Scientist: The target is the fatty acid synthesis enzyme FabZ, a 3-hydroxyacyl-(acyl-carrier-protein) dehydratase, from Planctomycetota: MKFYLVDRIESITRPTGIVTTKALSLAEEYLADHFPAFPVLPGVMMLEALVQSAAWLVRVEQDFAKSIIVLRSARNVRYANFVSPGKILRCELEAVEIGEGSAKFKGTGLIDGQTAVTARLELECFNLAQRQEWLKGADEQTVADLRRQFALVGGPQALAAGTQ

The starting design is a 67-residue minibinder: MTDKEKRAAIYEAILDRHFEKFLEAFKIGLQEYKGYGNTEFVDRQLSAFADIYNAHKNAFLREILES

The two are predicted to dock like this:
Amino acid sequence: MKFYLVDRIESITRPTGIVTTKALSLAEEYLADHFPAFPVLPGVMMLEALVQSAAWLVRVEQDFAKSIIVLRSARNVRYANFVSPGKILRCELEAVEIGEGSAKFKGTGLIDGQTAVTARLELECFNLAQRQEWLKGADEQTVADLRRQFALVGGPQALAAGTQ
Amino acid sequence: MTDKEKRAAIYEAILDRHFEKFLEAFKIGLQEYKGYGNTEFVDRQLSAFADIYNAHKNAFLREILES
Repeated sequence: MKFYLVDRIESITRPTGIVTTKALSLAEEYLADHFPAFPVLPGVMMLEALVQSAAWLVRVEQDFAKSIIVLRSARNVRYANFVSPGKILRCELEAVEIGEGSAKFKGTGLIDGQTAVTARLELECFNLAQRQEWLKGADEQTVADLRRQFALVGGPQALAAGTQ
Repeated sequence: MTDKEKRAAIYEAILDRHFEKFLEAFKIGLQEYKGYGNTEFVDRQLSAFADIYNAHKNAFLREILES
């Protein structure tokens, strides 16, 4: 699914850290329809950006072994502000634990250096083939697409810099 | 059901559960946000996310069915 809330991976510090950014510039039509007086990135999408950022670290640590990474639960979600047009959401994720089928994170989203959202996240990760073997090709195609997206958002450069 | 239809149904169930988890988390997170006594802004947030998420989900499912 082409629902991207990570424009750039700014840094990866294995095994626990990732930083990403998302600029609010392209959702104006939906924002104008839903927020005529106060156009902001929806708070649910700020949370999704944290999850997508965490998922990139999980994929790096697992060498893209799983096609599916989704939210299992979010705890202690707190909002202090929302992203407006022309601002950048900076997502900072710290892995508490990365297992084979799950991962736990502390996430912080910042606007202009100020905390806007915090959450504790649990992700689950799996391949479709684990339940239905005939779907192995779909898993492989998804991983191929994810590796291409990782390159487009600066993933390899962030990895190389983090290992120096 | 065709293999494409079965695959689309499996992805739809995964994406719908993912969506539900975000709605739950968002509603909880807003309980502590000071200055937020207006349910209209909450409803607009949820409506905007639903519209954006469902548009991308439906485009993805359509791509599977047309592949």

Where do they meet?

Colleague: Two binder helices cover a largely hydrophobic site. Helix 1 runs from the target's Trp134 and Leu135, past Leu71, Glu48 and Val44, to Tyr79. Helix 2 returns across the target's Phe35, His34, Met45, Phe3 and Met1. All structures and binding outcomes here are computed, with no experiment behind them.

Scientist: Which direction does predicted binding move with R7G?

Colleague: Sharply downward, so the starting design remains the running best. Arg7, early in helix 1, rests against the target's Leu135, whereas glycine only grazes Trp134. Distant contacts change too, with binder Leu15 leaving target Met1 and binder Arg44 leaving target Phe35. Glycine's flexibility may loosen the helix and disturb how the binder sits.

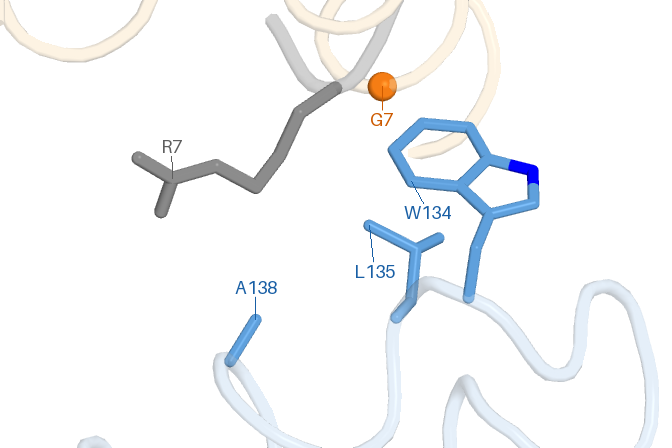
R7G near target Trp134, Leu135 and Ala138, with the old side chain gray, the new residue orange and the target's residues blue. Dashes in these pictures mark polar contacts in a single prediction; the text goes by what most predictions agree on, which may be fewer bonds.

Scientist: What does F26S/I28P do to the binder's affinity?

Colleague: It raises predicted affinity greatly, and both substitutions enter the running best. In helix 1, Phe26 lies against the target's Gly43, Val44 and Tyr79. Serine still touches Val44 and hydrogen-bonds to Tyr79. Ile28 only brushes target Val77, and proline makes no lasting contact. Binder Ala25 now reaches target Ala74, and binder Leu30 reaches target Tyr79 and Phe82. Removing the ring may let the helix settle closer, but neither substitution can be credited alone.

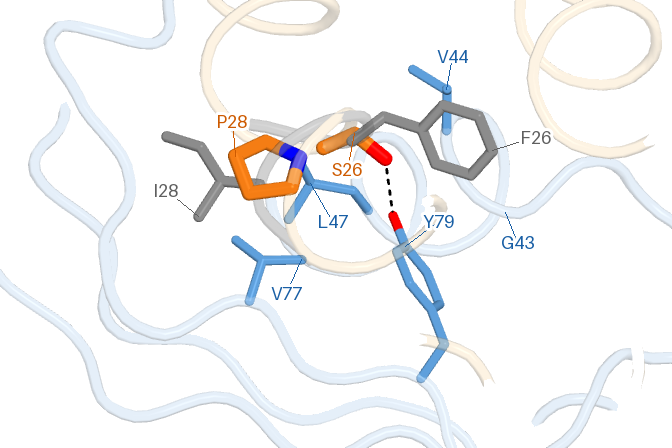
F26S/I28P with target Gly43, Val44, Leu47, Val77 and Tyr79.

Scientist: Does G29R favour binding or disfavour it?

Colleague: It strongly disfavours it in the prediction. Gly29 in helix 1 skims the target's Val77 and Tyr79. Arginine finds no stable partner, the binder shifts, and its Ala48 loses target Pro42. There is probably too little room here for a long, charged side chain.

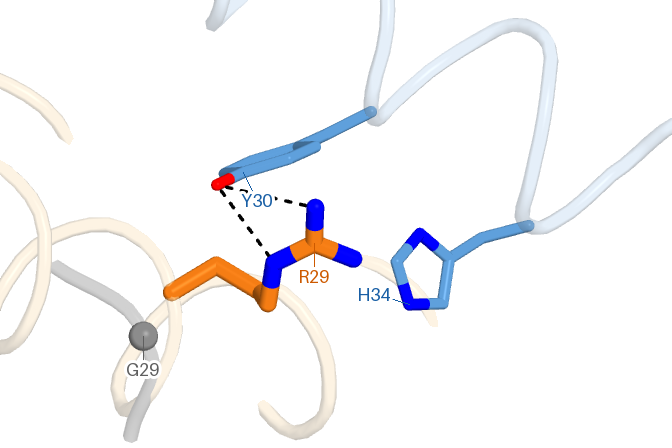
G29R, with the old binder laid onto the new pose, and target Tyr30 and His34.

Scientist: Assume I52V is introduced. Is binding predicted to drop?

Colleague: No, it's predicted to stay level, so Ile52 is kept. At this helix 2 position, both side chains touch the target's Phe3, Tyr30 and Met45. Valine is one carbon smaller but similarly branched and hydrophobic, which apparently suffices.

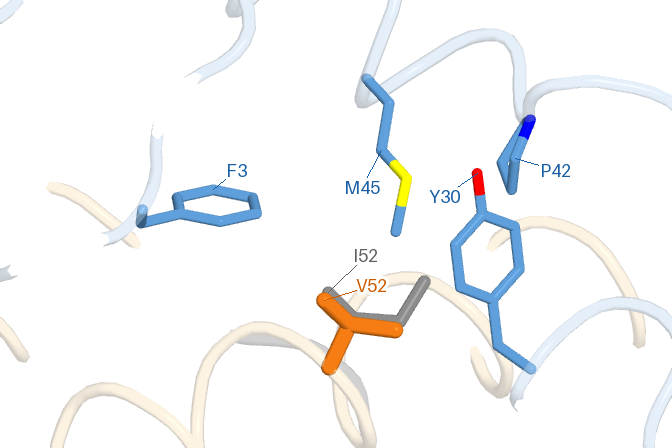
I52V with target Phe3, Tyr30, Pro42 and Met45.

Scientist: Which way does binding move with F22L?

Colleague: Upward in the prediction, and Leu22 joins Ser26 and Pro28 in the running best. Phe22, midway along helix 1, contacts the target's Val44, Leu47, Glu48, Val51 and Leu71. Leucine gives up Val44 and Val51, while the binder's Leu23 picks up Val44. A smaller hydrophobic side chain may fit more comfortably, even though it touches less.

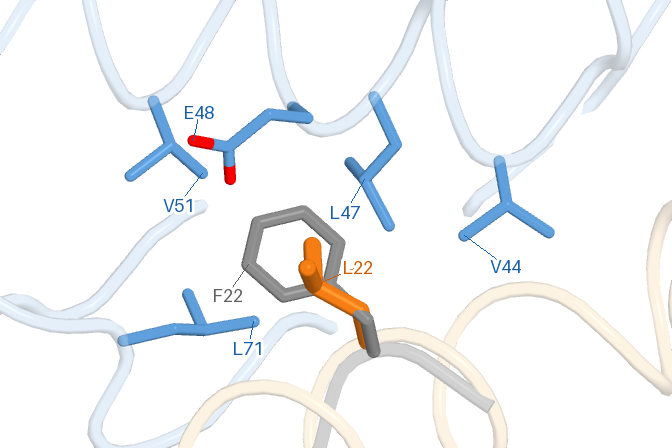
F22L with target Val44, Leu47, Glu48, Val51 and Leu71.

Scientist: What does R7L do to affinity?

Colleague: Nothing meaningful; predicted affinity holds steady and Arg7 stays. Leucine touches the target's Ala138 instead of Leu135, which the binder's Ile10 now covers. The positive charge seems dispensable here, and leucine, like arginine, suits a helix.

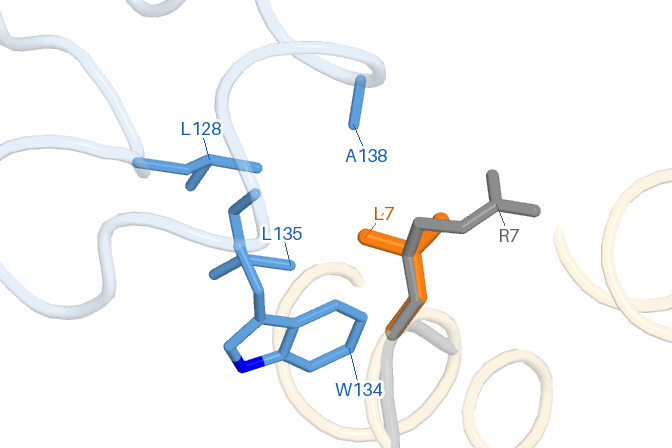
R7L with target Leu128, Trp134, Leu135 and Ala138.

Scientist: Does K21I favour binding or disfavour it?

Colleague: Neither, the prediction suggests, so it isn't carried forward. Lys21 in helix 1 lies along the target's Leu71 and Arg72, and isoleucine adds Ser73. Binder Ser26 also settles against target Tyr79, while binder Leu23 leaves target Val44. Removing a positive charge beside an arginine might sound helpful, but brings no evident benefit.

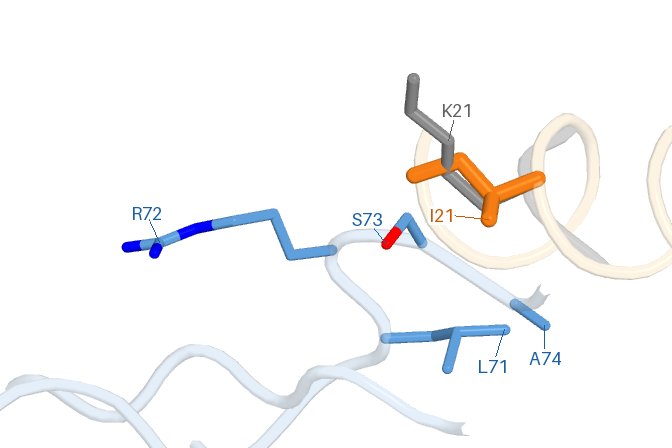
K21I with target Leu71, Arg72, Ser73 and Ala74.

Scientist: Suppose Y11H/K21I goes in. Is binding expected to fall?

Colleague: No, it's expected to stay level, and neither substitution is kept. Tyr11 in helix 1 leans on the target's Leu128 and hydrogen-bonds to Thr142. Histidine retains only the Leu128 contact, while binder Ile21 again adds target Ser73. Since K21I alone is neutral, there is little sign that it hides a penalty for the missing hydrogen bond.

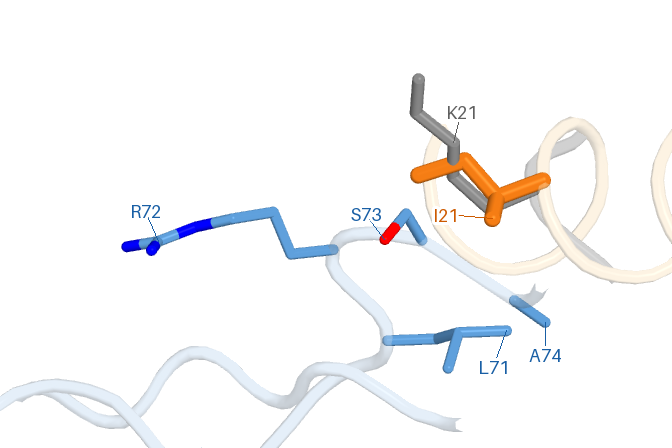
K21I, from Y11H/K21I, with target Leu71, Arg72, Ser73 and Ala74.

Scientist: Where does binding go with Y11H alone?

Colleague: Nowhere; predicted binding stays flat, and Tyr11 remains. The smaller ring again keeps target Leu128 and loses the bond to Thr142, while binder Arg7 gains target Ala138. That hydrogen bond looks optional, perhaps because water can satisfy the threonine instead.

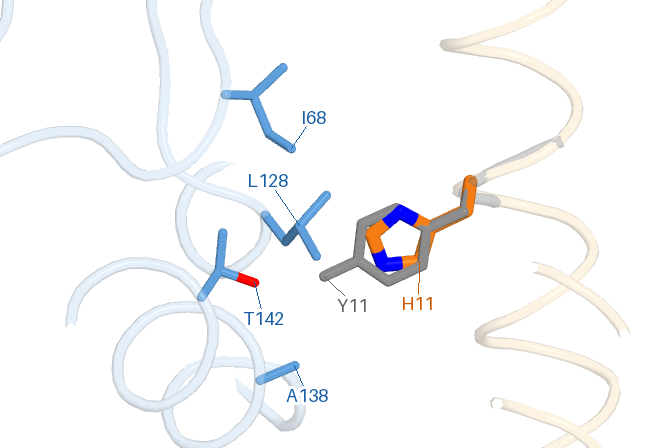
Y11H with target Ile68, Leu128, Ala138 and Thr142.

Scientist: What does K21W/F49L do to affinity?

Colleague: It lowers predicted affinity a great deal. Tryptophan keeps lysine's contacts with the target's Leu71 and Arg72, adds Ser73 and hydrogen-bonds to the Arg72 backbone. In helix 2, however, Phe49 spans the target's Phe3, Val44 and Met45, and leucine reaches only Val44. Binder Tyr53 also loses target Met1. The thinner hydrophobic packing is a plausible cause, though this pair doesn't separate the two effects.

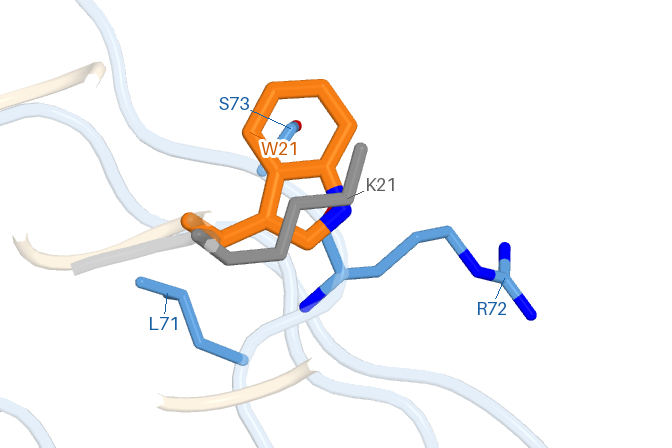
K21W, from K21W/F49L, with target Leu71, Arg72 and Ser73.

Scientist: Is R7E favourable or unfavourable for binding?

Colleague: Neither, as modelled, and the running best is unchanged. Glutamate keeps arginine's contact with target Leu135 and adds Trp134, while binder Ile10 gains target Gln132 and Leu135. With positive, negative and hydrophobic residues all tolerated, glycine's result more likely reflects helix stability than a particular interaction.

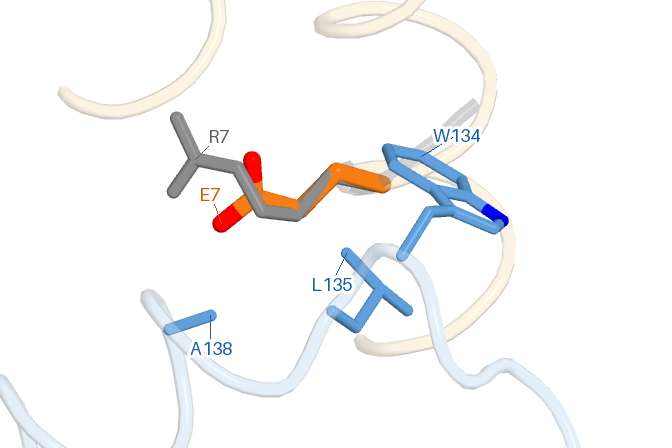
R7E with target Trp134, Leu135 and Ala138.

Scientist: Assume R44T/I52L is introduced. Is binding predicted to drop?

Colleague: No, it's predicted to hold, and the pair is left out. Both substitutions are in helix 2. Arg44 touches the target's Phe35, whereas threonine meets Phe38. Leucine at 52 keeps the target's Phe3 and Met45 but trades Tyr30 for Leu31. Each exchanges a partner for a nearby one, which may leave overall packing much the same.

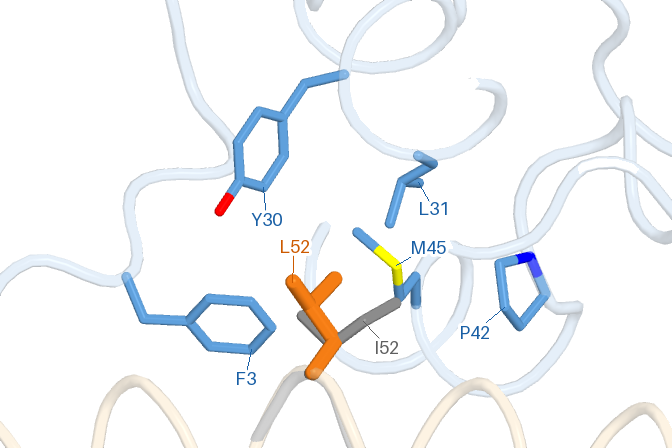
I52L, from R44T/I52L, with target Phe3, Tyr30, Leu31, Pro42 and Met45.

Scientist: Which direction does binding take with Y53W?

Colleague: Computed binding stays flat, so Tyr53 is retained. Either aromatic side chain reaches from helix 2 to the target's Met1 and Phe3, and with tryptophan, binder Ile52 also touches target Pro42. Tyrosine seems to cover this patch well enough already.

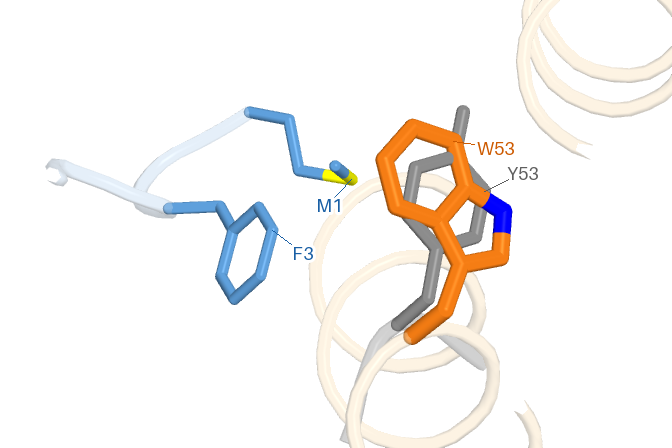
Y53W with target Met1 and Phe3.

Scientist: How does S26M/R44H affect affinity?

Colleague: It lowers predicted affinity. Methionine spreads over the target's Gly43, Val44, Leu47 and Tyr79 but loses serine's hydrogen bond to Tyr79, and binder Leu23 leaves target Val44. Histidine at 44 preserves arginine's contact with target Phe35. Met26 resembles the original Phe26, so bulk here may be the problem, although a cost from histidine can't be excluded.

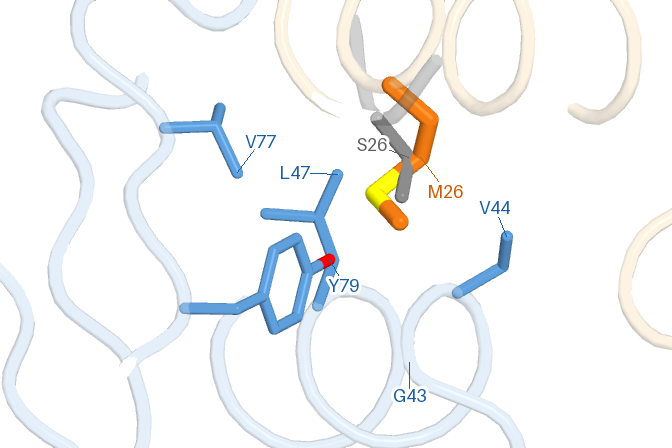
S26M, from S26M/R44H, with target Gly43, Val44, Leu47, Val77 and Tyr79.

Scientist: Does F49L alone favour binding or disfavour it?

Colleague: It disfavours it in the prediction. Leucine holds the target's Val44 and Met45 but loses Phe3, and binder Tyr53 lets go of both target Met1 and Phe3. Gains elsewhere, including a hydrogen bond from binder Ser47 to target His34, don't compensate. The Phe49 ring probably helps seat this part of helix 2. The drop is smaller than with K21W/F49L, suggesting that tryptophan adds a cost in that pair despite its extra contacts.

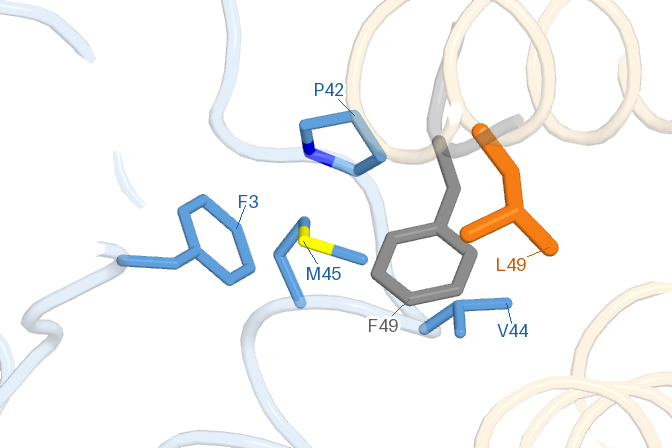
F49L with target Phe3, Pro42, Val44 and Met45.

Scientist: Suppose I10P/S26D is introduced. Is binding predicted to drop?

Colleague: Yes, it's predicted to drop. Ile10 in helix 1 only grazes the target around Leu135, and proline makes firmer contact with that leucine. Aspartate keeps serine's hydrogen bond to target Tyr79 and adds one to the Val44 backbone. Meanwhile, binder Asp3, Leu23 and Ile52 lose target Trp134, Val44 and Met45, respectively. Proline may distort the helix here, or burying aspartate's charge may cost more than its bonds repay.

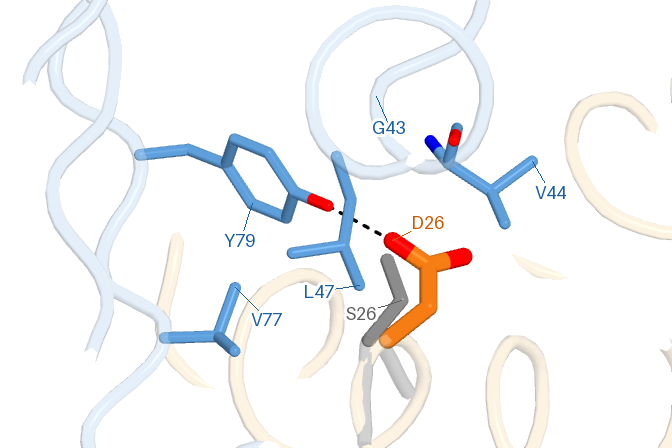
S26D, from I10P/S26D, with target Gly43, Val44, Leu47, Val77 and Tyr79.

Scientist: Which way does binding move with R7L/Y11M?

Colleague: Neither way in the prediction, so the running best stands. Leucine keeps arginine's contact with target Leu135 and adds Ala138. Methionine loses tyrosine's bond to target Thr142, but retains Leu128 and reaches Ile68. This stretch of helix 1 appears to accept quite varied side chains.

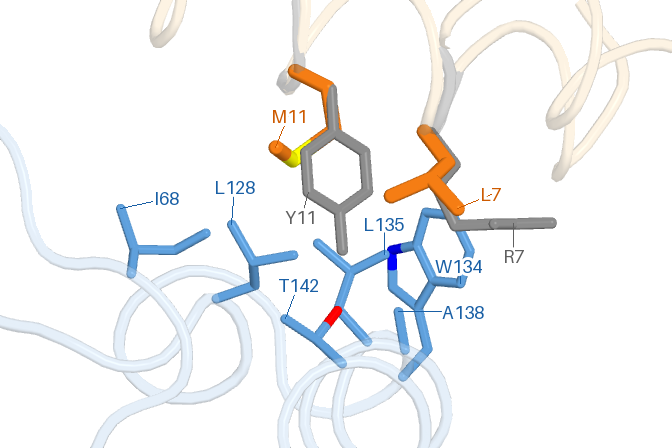
R7L/Y11M with target Ile68, Leu128, Trp134, Leu135, Ala138 and Thr142.

Scientist: What does L23Y do to affinity?

Colleague: Nothing meaningful; modelled affinity holds and Leu23 stays. Leucine reaches from helix 1 to the target's Val44, which tyrosine hardly meets, and binder Phe49 loses target Phe3. The contacts don't explain why these losses are tolerated, and they caution against blaming the F49L result on that Phe3 contact alone.

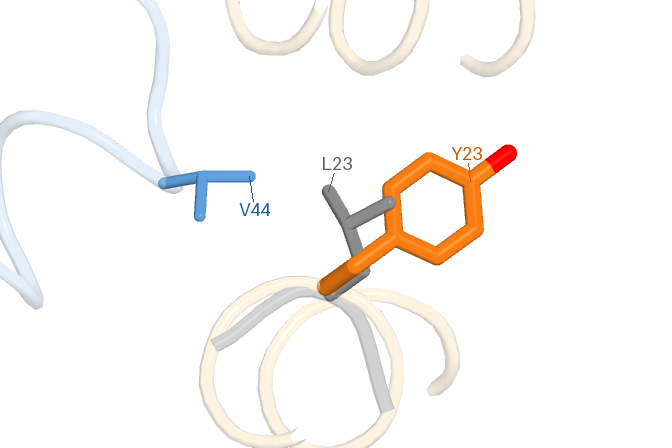
L23Y with target Val44.

Scientist: Does D3V/L22F favour binding or disfavour it?

Colleague: It's predicted to disfavour it. At the start of helix 1, valine touches the target's Trp134 just as aspartate does. Phenylalanine at 22 regains the target's Val44 and Val51, while binder Leu23 loses Val44. This reverses F22L, which is favourable alone, so the returning ring is the likelier cause, though valine may contribute.

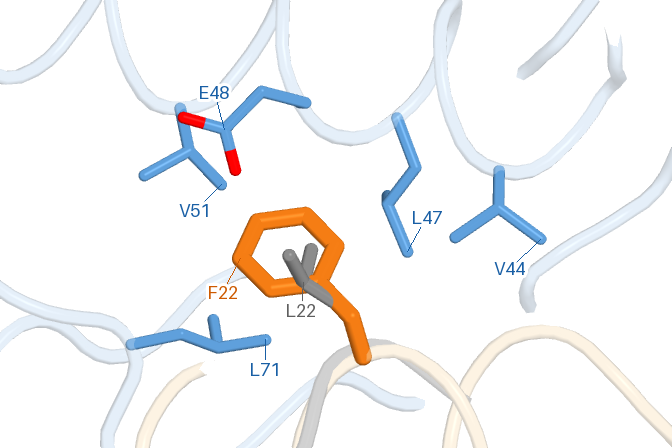
L22F, from D3V/L22F, with target Val44, Leu47, Glu48, Val51 and Leu71.

Scientist: Which design is best overall?

Colleague: The one carrying F22L/F26S/I28P. It is predicted to bind far better than the start, and its interface is modelled with confidence. Its sequence is: MTDKEKRAAIYEAILDRHFEKLLEASKPGLQEYKGYGNTEFVDRQLSAFADIYNAHKNAFLREILES

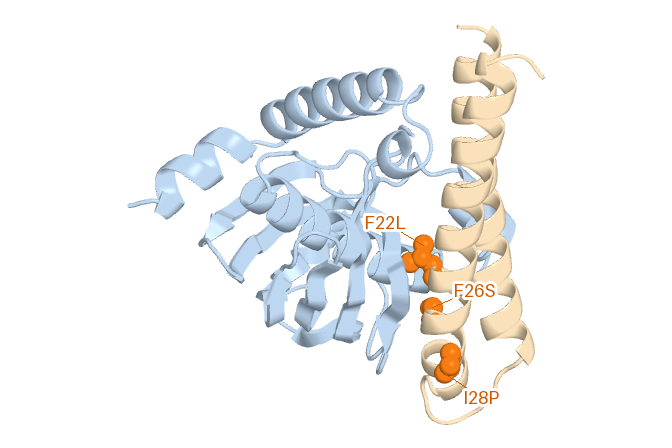
The whole final complex, with the target pale blue, the binder pale orange and the F22L/F26S/I28P side chains as orange spheres.

Scientist: So what does this target want from a binder?

Colleague: The predictions favour modest side chains where helix 1 passes the target's Leu47, Val44 and Tyr79. That means leucine at binder position 22, glycine rather than arginine at 29, and a small, neutral hydrogen-bonding serine at 26, though serine arrives together with Pro28 and position 26 is never changed alone. On helix 2, they favour phenylalanine at 49, a branched hydrophobic residue at 52 and an aromatic at 53, covering the target's Met1, Phe3 and Met45.

Binder His18 hydrogen-bonds to target Glu48 and the Leu71 backbone, binder Gln45 to the target's Gly43 backbone, and binder Asp51 to target His34, but no variant tests how much these matter. Binder positions 7 and 11 are permissive, and 21 accepts isoleucine.

The predictions argue against glycine at 7, phenylalanine at 22, arginine at 29 and leucine at 49. Less certainly, since the evidence comes from pairs, they discourage proline at 10, tryptophan at 21, and bulk or negative charge at 26. Above all, they favour a side chain that fits its space over one that merely touches more of the target.